The target was a DUF1849 domain-containing protein from Hyphomonadaceae, and the sequence used may represent one domain of it. Its binding site combined strands bearing nonpolar side chains with neighbouring helices and loops, where hydrophobic and acidic residues were mixed. All structures and binding outcomes described here were computed rather than measured.

Target sequence: MRNLLAASAAILMISGLNTAQADEGWPELFRTAVADFDGENQPHSYEMTVTRSTGDVLYSYAFDPSEDEPIQISDRSDDISEADLRQSLVEEDGDIWCDGMAERVLGDVELVSEDAETATFSFTPTAPPDADDMERLVIERTTGTMVIDKQSEQIRSFSYHLQESFKPVIVARVHAFDLQGACVASASGRAYLSELTIAIDVSAMGMRQTETTIQRVENVEAAL

The starting design was a 63-residue minibinder: METEGEKALREFVEKFLPEYAGKEEKARKYAEDAIQLAGIGSIRNFILGVLISILIKKADEEQ

Here is the predicted structure of the unmutated complex.
Amino acid sequence: MRNLLAASAAILMISGLNTAQADEGWPELFRTAVADFDGENQPHSYEMTVTRSTGDVLYSYAFDPSEDEPIQISDRSDDISEADLRQSLVEEDGDIWCDGMAERVLGDVELVSEDAETATFSFTPTAPPDADDMERLVIERTTGTMVIDKQSEQIRSFSYHLQESFKPVIVARVHAFDLQGACVASASGRAYLSELTIAIDVSAMGMRQTETTIQRVENVEAAL
Amino acid sequence: METEGEKALREFVEKFLPEYAGKEEKARKYAEDAIQLAGIGSIRNFILGVLISILIKKADEEQ
Repeated sequence: MRNLLAASAAILMISGLNTAQADEGWPELFRTAVADFDGENQPHSYEMTVTRSTGDVLYSYAFDPSEDEPIQISDRSDDISEADLRQSLVEEDGDIWCDGMAERVLGDVELVSEDAETATFSFTPTAPPDADDMERLVIERTTGTMVIDKQSEQIRSFSYHLQESFKPVIVARVHAFDLQGACVASASGRAYLSELTIAIDVSAMGMRQTETTIQRVENVEAAL
Repeated sequence: METEGEKALREFVEKFLPEYAGKEEKARKYAEDAIQLAGIGSIRNFILGVLISILIKKADEEQ
């Protein structure tokens, strides 16, 4: 199973040839910031909290990869059973890092502003090869912005913004989609995604709904 | 007789969740879970869960 998935996913992305060709014309700072991490991949523990923008907690848990049971649920909404939440978290692998984003960038990258500490780039997002149709439809209609720290050469923040509303089917419309990520350096210097905000505004069959969730990662520590 | 909301829900599920086509109870469970677990679910689950929840509400009101 793993070898088949790795072989299928890795043929185009691990070879290095497509990666080098894909980023040939990118500014060096951008290419460095989105590249795969080339240091020692040390496991880390952390705490994850997901809330609505209203402040209501959907759930929170601790992840510790050194434990036989790495997920410890600490809070959850009354509407979410622990069993269902744990099942949804079964694939948690500790990948909280802001690097390795090159495969999510299509084509040209443009420097849009720069100061002494940061450079800001615009880019065209692309969905990963295994994305489903809805994720692909939304992502291909967004513009991306990335702020990169010049000294650390790491991503400081990024965002996707839906350019125009669209109808995925006749009876539904995606009016707005915005995604914002904030990255901070861990104690080892590697930047992790400390906050991810996703906001949508959609309608179908005459009913309209907005949702905003905020994911926060805290207490990131090297695991023993 | 399939209502307009039931048809919209069925066609939406067939298009975006084909593994649940013809499996209404599983599709309803997916939508309920995706809305409540939106932070786990990636962009896919967040958007699909909200849209399917709306379509379920419409179909149920028509019953």

The binder's third helix lay along the target's strands, its first helix met target M134 and V169, and its second helix and the following loop faced target I80, D84 and L85. Each mutant was compared with the parent sequence, meaning the best design up to that point.

## Position 57

In silico, swapping K to R at position 57 left affinity essentially unchanged. Both side chains lay against target M207 from the third helix, and arginine added a hydrogen bond to target Q209. That bond brought no evident benefit, and the parent sequence was retained.

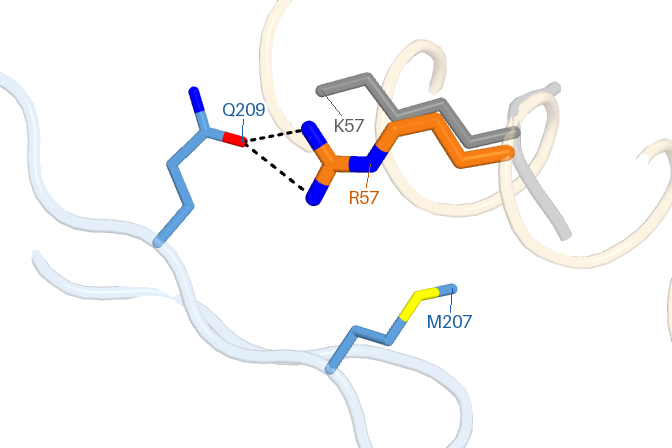
The K to R swap at position 57 beside target M207 and Q209, with the old side chain gray, the new one orange and target residues blue. Dashes in these pictures mark polar contacts in a single prediction; the discussion ignores those that don't recur across predictions.

## Position 37

For L to Q at position 37, the predicted effect on binding was unfavorable. In the loop after the second helix, leucine had nestled against target I80 and L85, whereas glutamine only grazed target D84, L85 and S88. A polar amide was probably a poor match for this hydrophobic patch, and the swap was discarded.

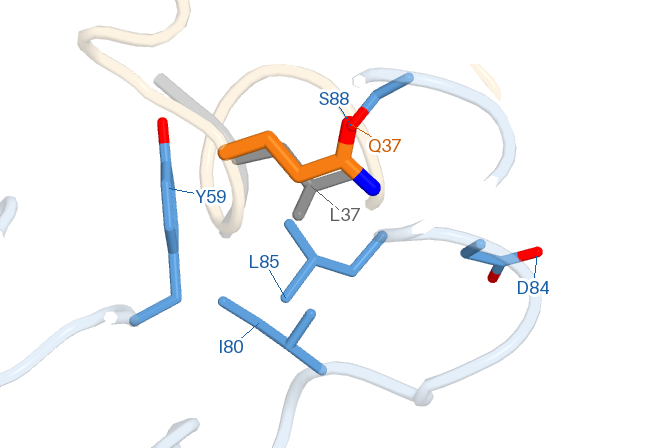
L to Q at position 37, with target Y59, I80, D84, L85 and S88.

## Positions 37 and 51

The mutant combining L to Y at position 37 with L to D at position 51 was predicted to be a far worse binder. The leucines had covered target I80 and L85, and target V202, respectively, but the mutant could not be placed reliably on the target. Burying a carboxylate beside V202 would plausibly be costly, although the two effects could not be separated. Neither swap was kept.

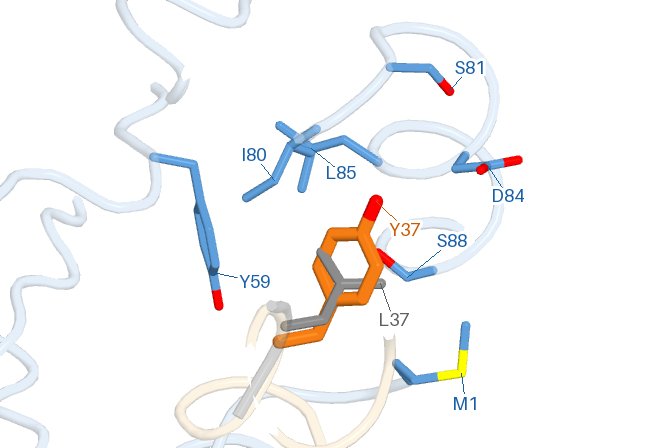
L to Y at position 37, with target residues including Y59, I80, D84 and L85.

## Position 46

Against the parent sequence, the mutant with F to L at position 46 was expected to bind more tightly. From the third helix, phenylalanine had contacted target I198, I200, E211 and T213, and leucine kept all but T213. Since contact was lost rather than gained, a smaller, more flexible side chain may simply have fitted these strands better. This mutant became the parent sequence.

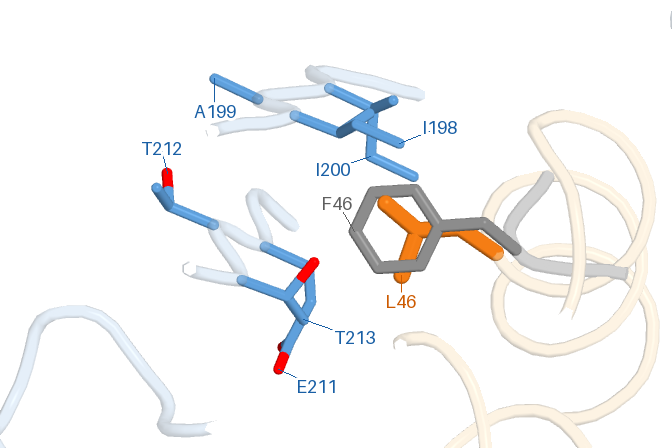
F to L at position 46, with target residues including I198, I200, E211 and T213.

## Position 36

In the model, Q to L at position 36 did not appreciably alter affinity. Leucine rested on target D79 and I80 from the second helix, just as glutamine had. Extra hydrophobicity seemed to offer little beside this partly acidic loop, and the swap was not adopted.

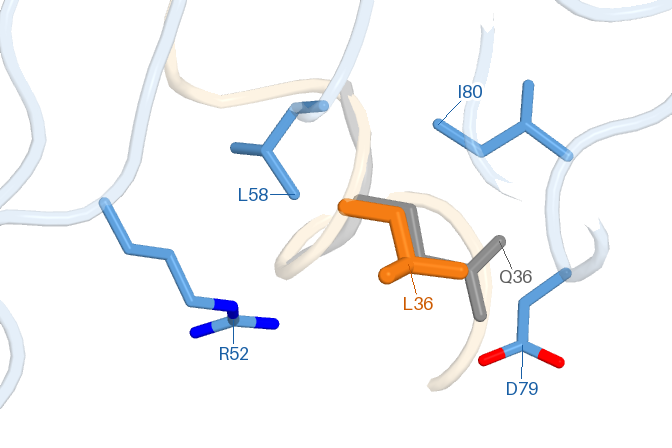
Q to L at position 36, with target R52, L58, D79 and I80.

## Position 35

The computed verdict on I to V at position 35 was neutral. Isoleucine, in the second helix, had only brushed target R52 and L58, and valine brushed R52 alone. Binder L46 also lost contact with target E211. So peripheral a side chain apparently contributed little, and the parent sequence stood.

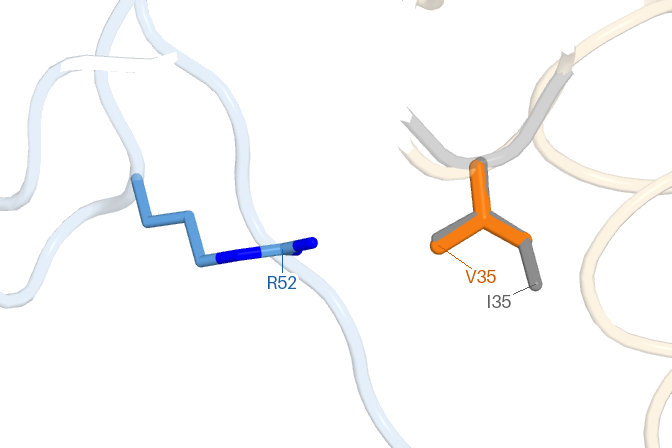
I to V at position 35, with target R52.

## Position 29

Swapping K to L at position 29 gave what was probably a worse binder, according to the prediction. Lysine had formed a salt bridge from the second helix to target D84, while leucine found no lasting partner. The positive charge may have been especially useful because binder D33 also lay near D84, where like charges would repel. Lysine was retained.

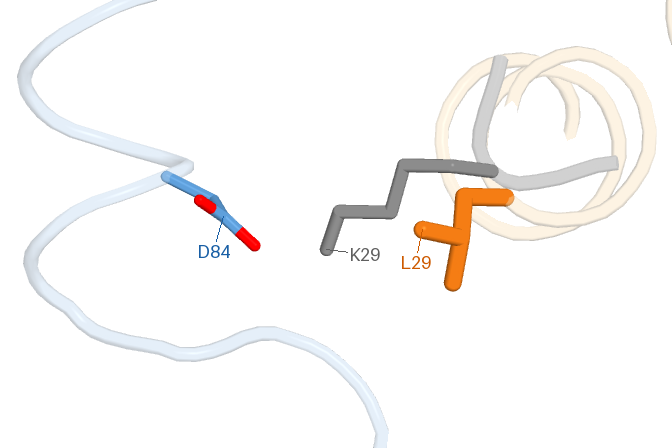
K to L at position 29, with target D84.

## Position 16

Relative to the parent sequence, the mutant with F to H at position 16 was predicted to bind far more weakly. Phenylalanine had reached from the first helix to target D133, M134, L137, P168 and V169, but histidine touched only M134. Despite some new contacts elsewhere, binder K15 lost target V169, and binder L55 lost target A204 and M205. The smaller, more polar ring seemingly failed to fill a largely hydrophobic pocket, and it was rejected.

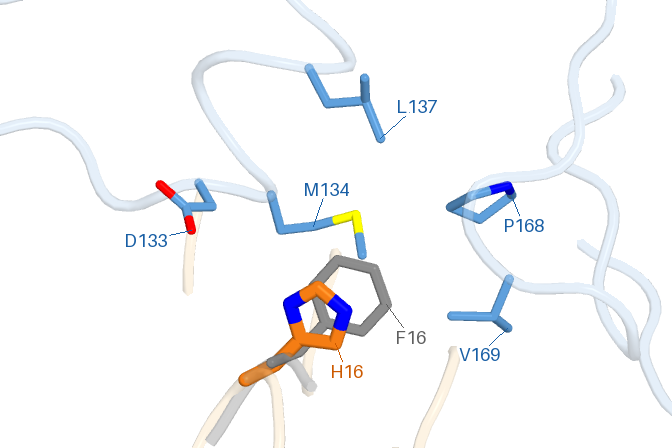
F to H at position 16, with target D133, M134, L137, P168 and V169.

## Positions 4 and 46

In silico, E to V at position 4 together with L to Q at position 46 left affinity about the same. Position 4, in the first helix, skimmed target M205 with either residue. Glutamine at 46 kept leucine's contacts with target I198 and I200, lost E211 and formed a hydrogen bond to T213. This suggested that position 46 could accept a polar group given a partner, though the swaps were not tested apart. Neither was carried forward.

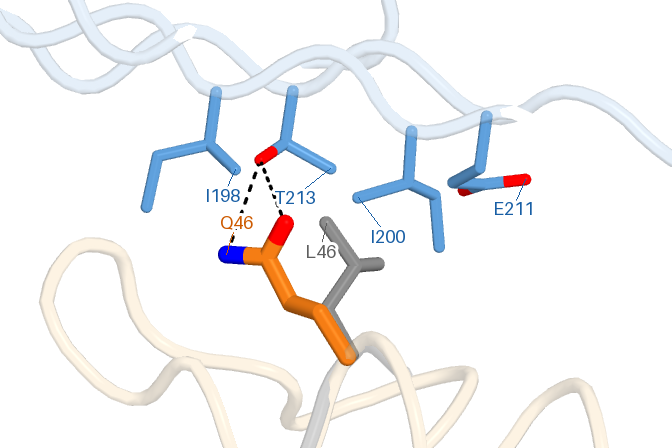
L to Q at position 46, with target I198, I200, E211 and T213.

## Position 36

For Q to M at position 36, the predicted effect was neutral. Methionine stayed against target D79 and exchanged I80 for target L58. Trading one nonpolar neighbour for another apparently gained nothing, so the parent sequence was unchanged.

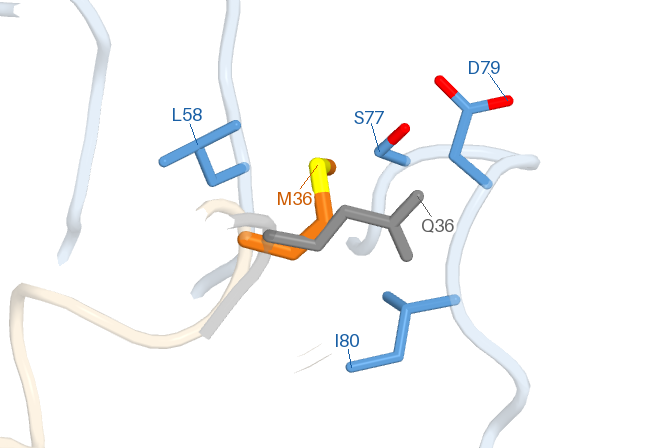
Q to M at position 36, with target L58, S77, D79 and I80.

## Position 50

The V to W swap at position 50 yielded a probably better binder in the model. Valine, in the third helix, had contacted target I200, V202 and Q209, whereas tryptophan lay over Q209 and E211. Binder L51 gained target A172, while binder F16 lost target V169 and binder I43 lost target L179. A longer side chain may have covered the strand surface better, although these mixed changes did not establish a cause. The mutant became the parent sequence.

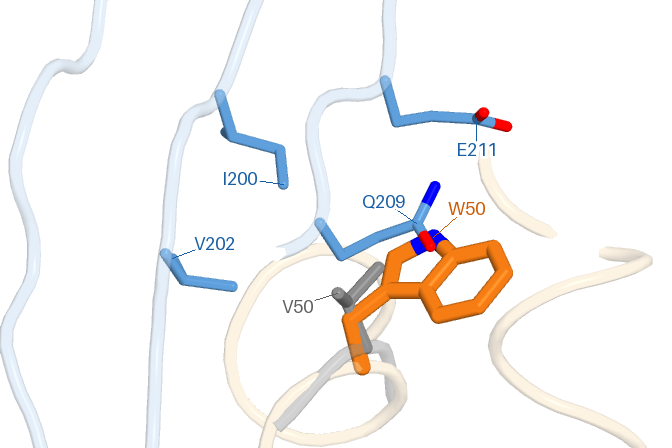
V to W at position 50, with target I200, V202, Q209 and E211.

## Position 4

The mutant with E to A at position 4 was expected to bind about as well as the parent sequence. Alanine, like glutamate, made only glancing contact with target M205, consistent with a position at the margin of the interface. The swap was not kept.

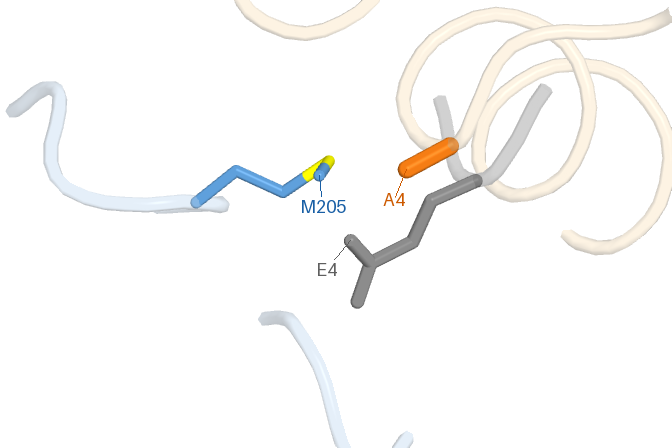
E to A at position 4, with target M205.

## Position 50

Computationally, W to Q at position 50 made little difference to affinity. Glutamine contacted target I200 in place of Q209 and E211, while binder I54 gained target S203 and Q209. An aromatic ring therefore seemed dispensable, and reach beyond that of valine may have mattered more. Tryptophan remained in the parent sequence.

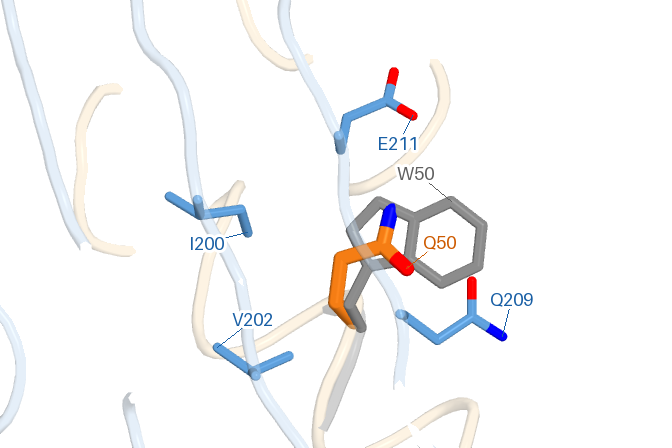
W to Q at position 50, with target I200, V202, Q209 and E211.

## Positions 36 and 40

For Q to R at position 36 combined with I to A at position 40, the predicted outcome was favorable. Arginine kept glutamine's contact with target D79 but lost I80. In the loop, isoleucine had pressed against target Y59, S88 and L89, whereas alanine only skimmed N3, Y59 and S88. A positive charge near D79 might have helped, as might reduced crowding in the loop, but neither swap could be credited alone. Both entered the parent sequence.

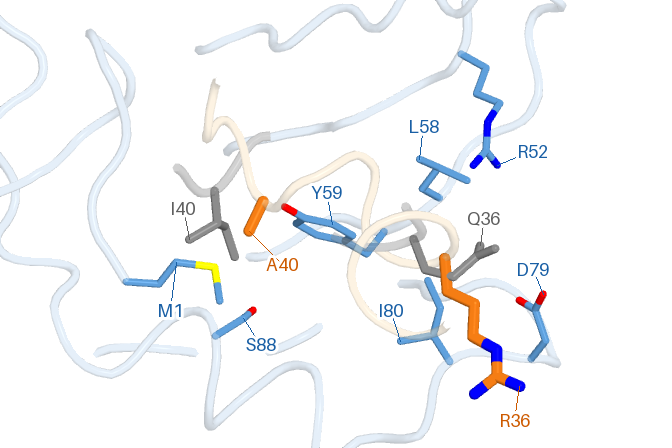
Q to R at position 36 and I to A at position 40, with target residues including Y59, D79, I80 and S88.

## Position 37

Swapping L to F at position 37 produced what was modelled as a better binder. Phenylalanine preserved leucine's contacts with target Y59, I80 and L85 and extended to D84 and S88. Nearby, binder A40 gained contact with target V50. The larger nonpolar ring probably filled the patch more completely, in keeping with the earlier loss on introducing glutamine. This mutant became the parent sequence.

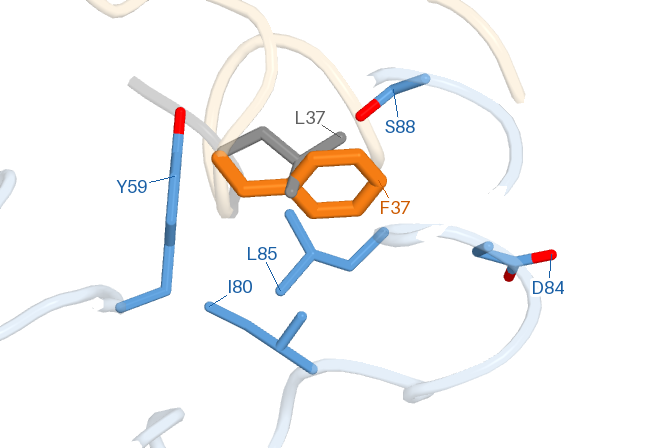
L to F at position 37, with target Y59, I80, D84, L85 and S88.

## Position 55

Compared with the parent sequence, the mutant with L to E at position 55 was predicted to bind far more weakly. Leucine had lain against target A204 and M205 from the third helix, and with glutamate no dependable binding arrangement emerged. These nonpolar neighbours presumably could not compensate for burying a charge. The swap was discarded.

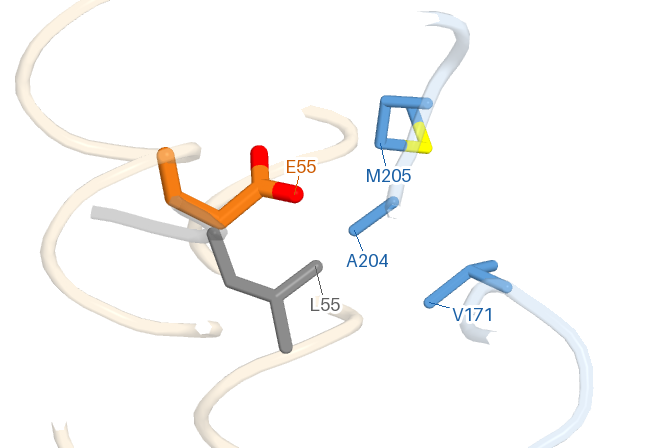
L to E at position 55, with target V171, A204 and M205.

## Position 61

In silico, E to D at position 61 had no appreciable effect on affinity. Neither residue, near the end of the third helix, made sustained contact with the target, which probably explained the tolerance. The parent sequence was retained.

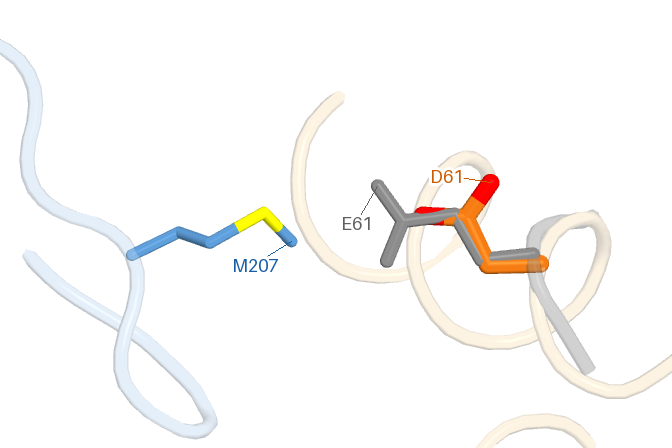
E to D at position 61, with target M207.

## The resulting design

The best design carried Q to R at position 36, L to F at 37, I to A at 40, F to L at 46 and V to W at 50. It was predicted to bind far better than the starting design, with a confidently modelled interface.

Final sequence: METEGEKALREFVEKFLPEYAGKEEKARKYAEDAIRFAGAGSIRNLILGWLISILIKKADEEQ

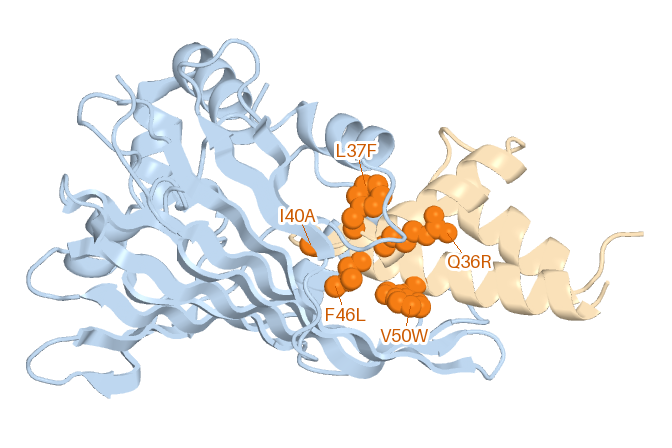
The whole final complex, with the target pale blue, the binder pale orange and side chains differing from the start as orange spheres.

## What the predictions favored

The predictions favored large nonpolar rings at binder positions 16 and 37, with F16 against target M134, L137 and P168, and F37 against target Y59, I80 and L85. They also favored a positive charge at position 29, opposite target D84. R36 and A40 were supported only as a pair, and positions 4, 35, 57 and 61 were indifferent to the swaps tried.

Along the third helix, leucine was preferred to phenylalanine at position 46, beside target I198 and I200. Position 50 appeared to want a side chain longer than valine, with tryptophan and glutamine performing similarly. Binder I43, I47, L48 and I54 supplied further hydrophobic contacts but were never varied.

The changes to avoid were polar replacements such as histidine at 16 or glutamine at 37, loss of the charge at 29, and an acidic residue in place of L55 against target A204 and M205. The same caution probably applied to L51 beside target V202, although aspartate there was tested only alongside another swap.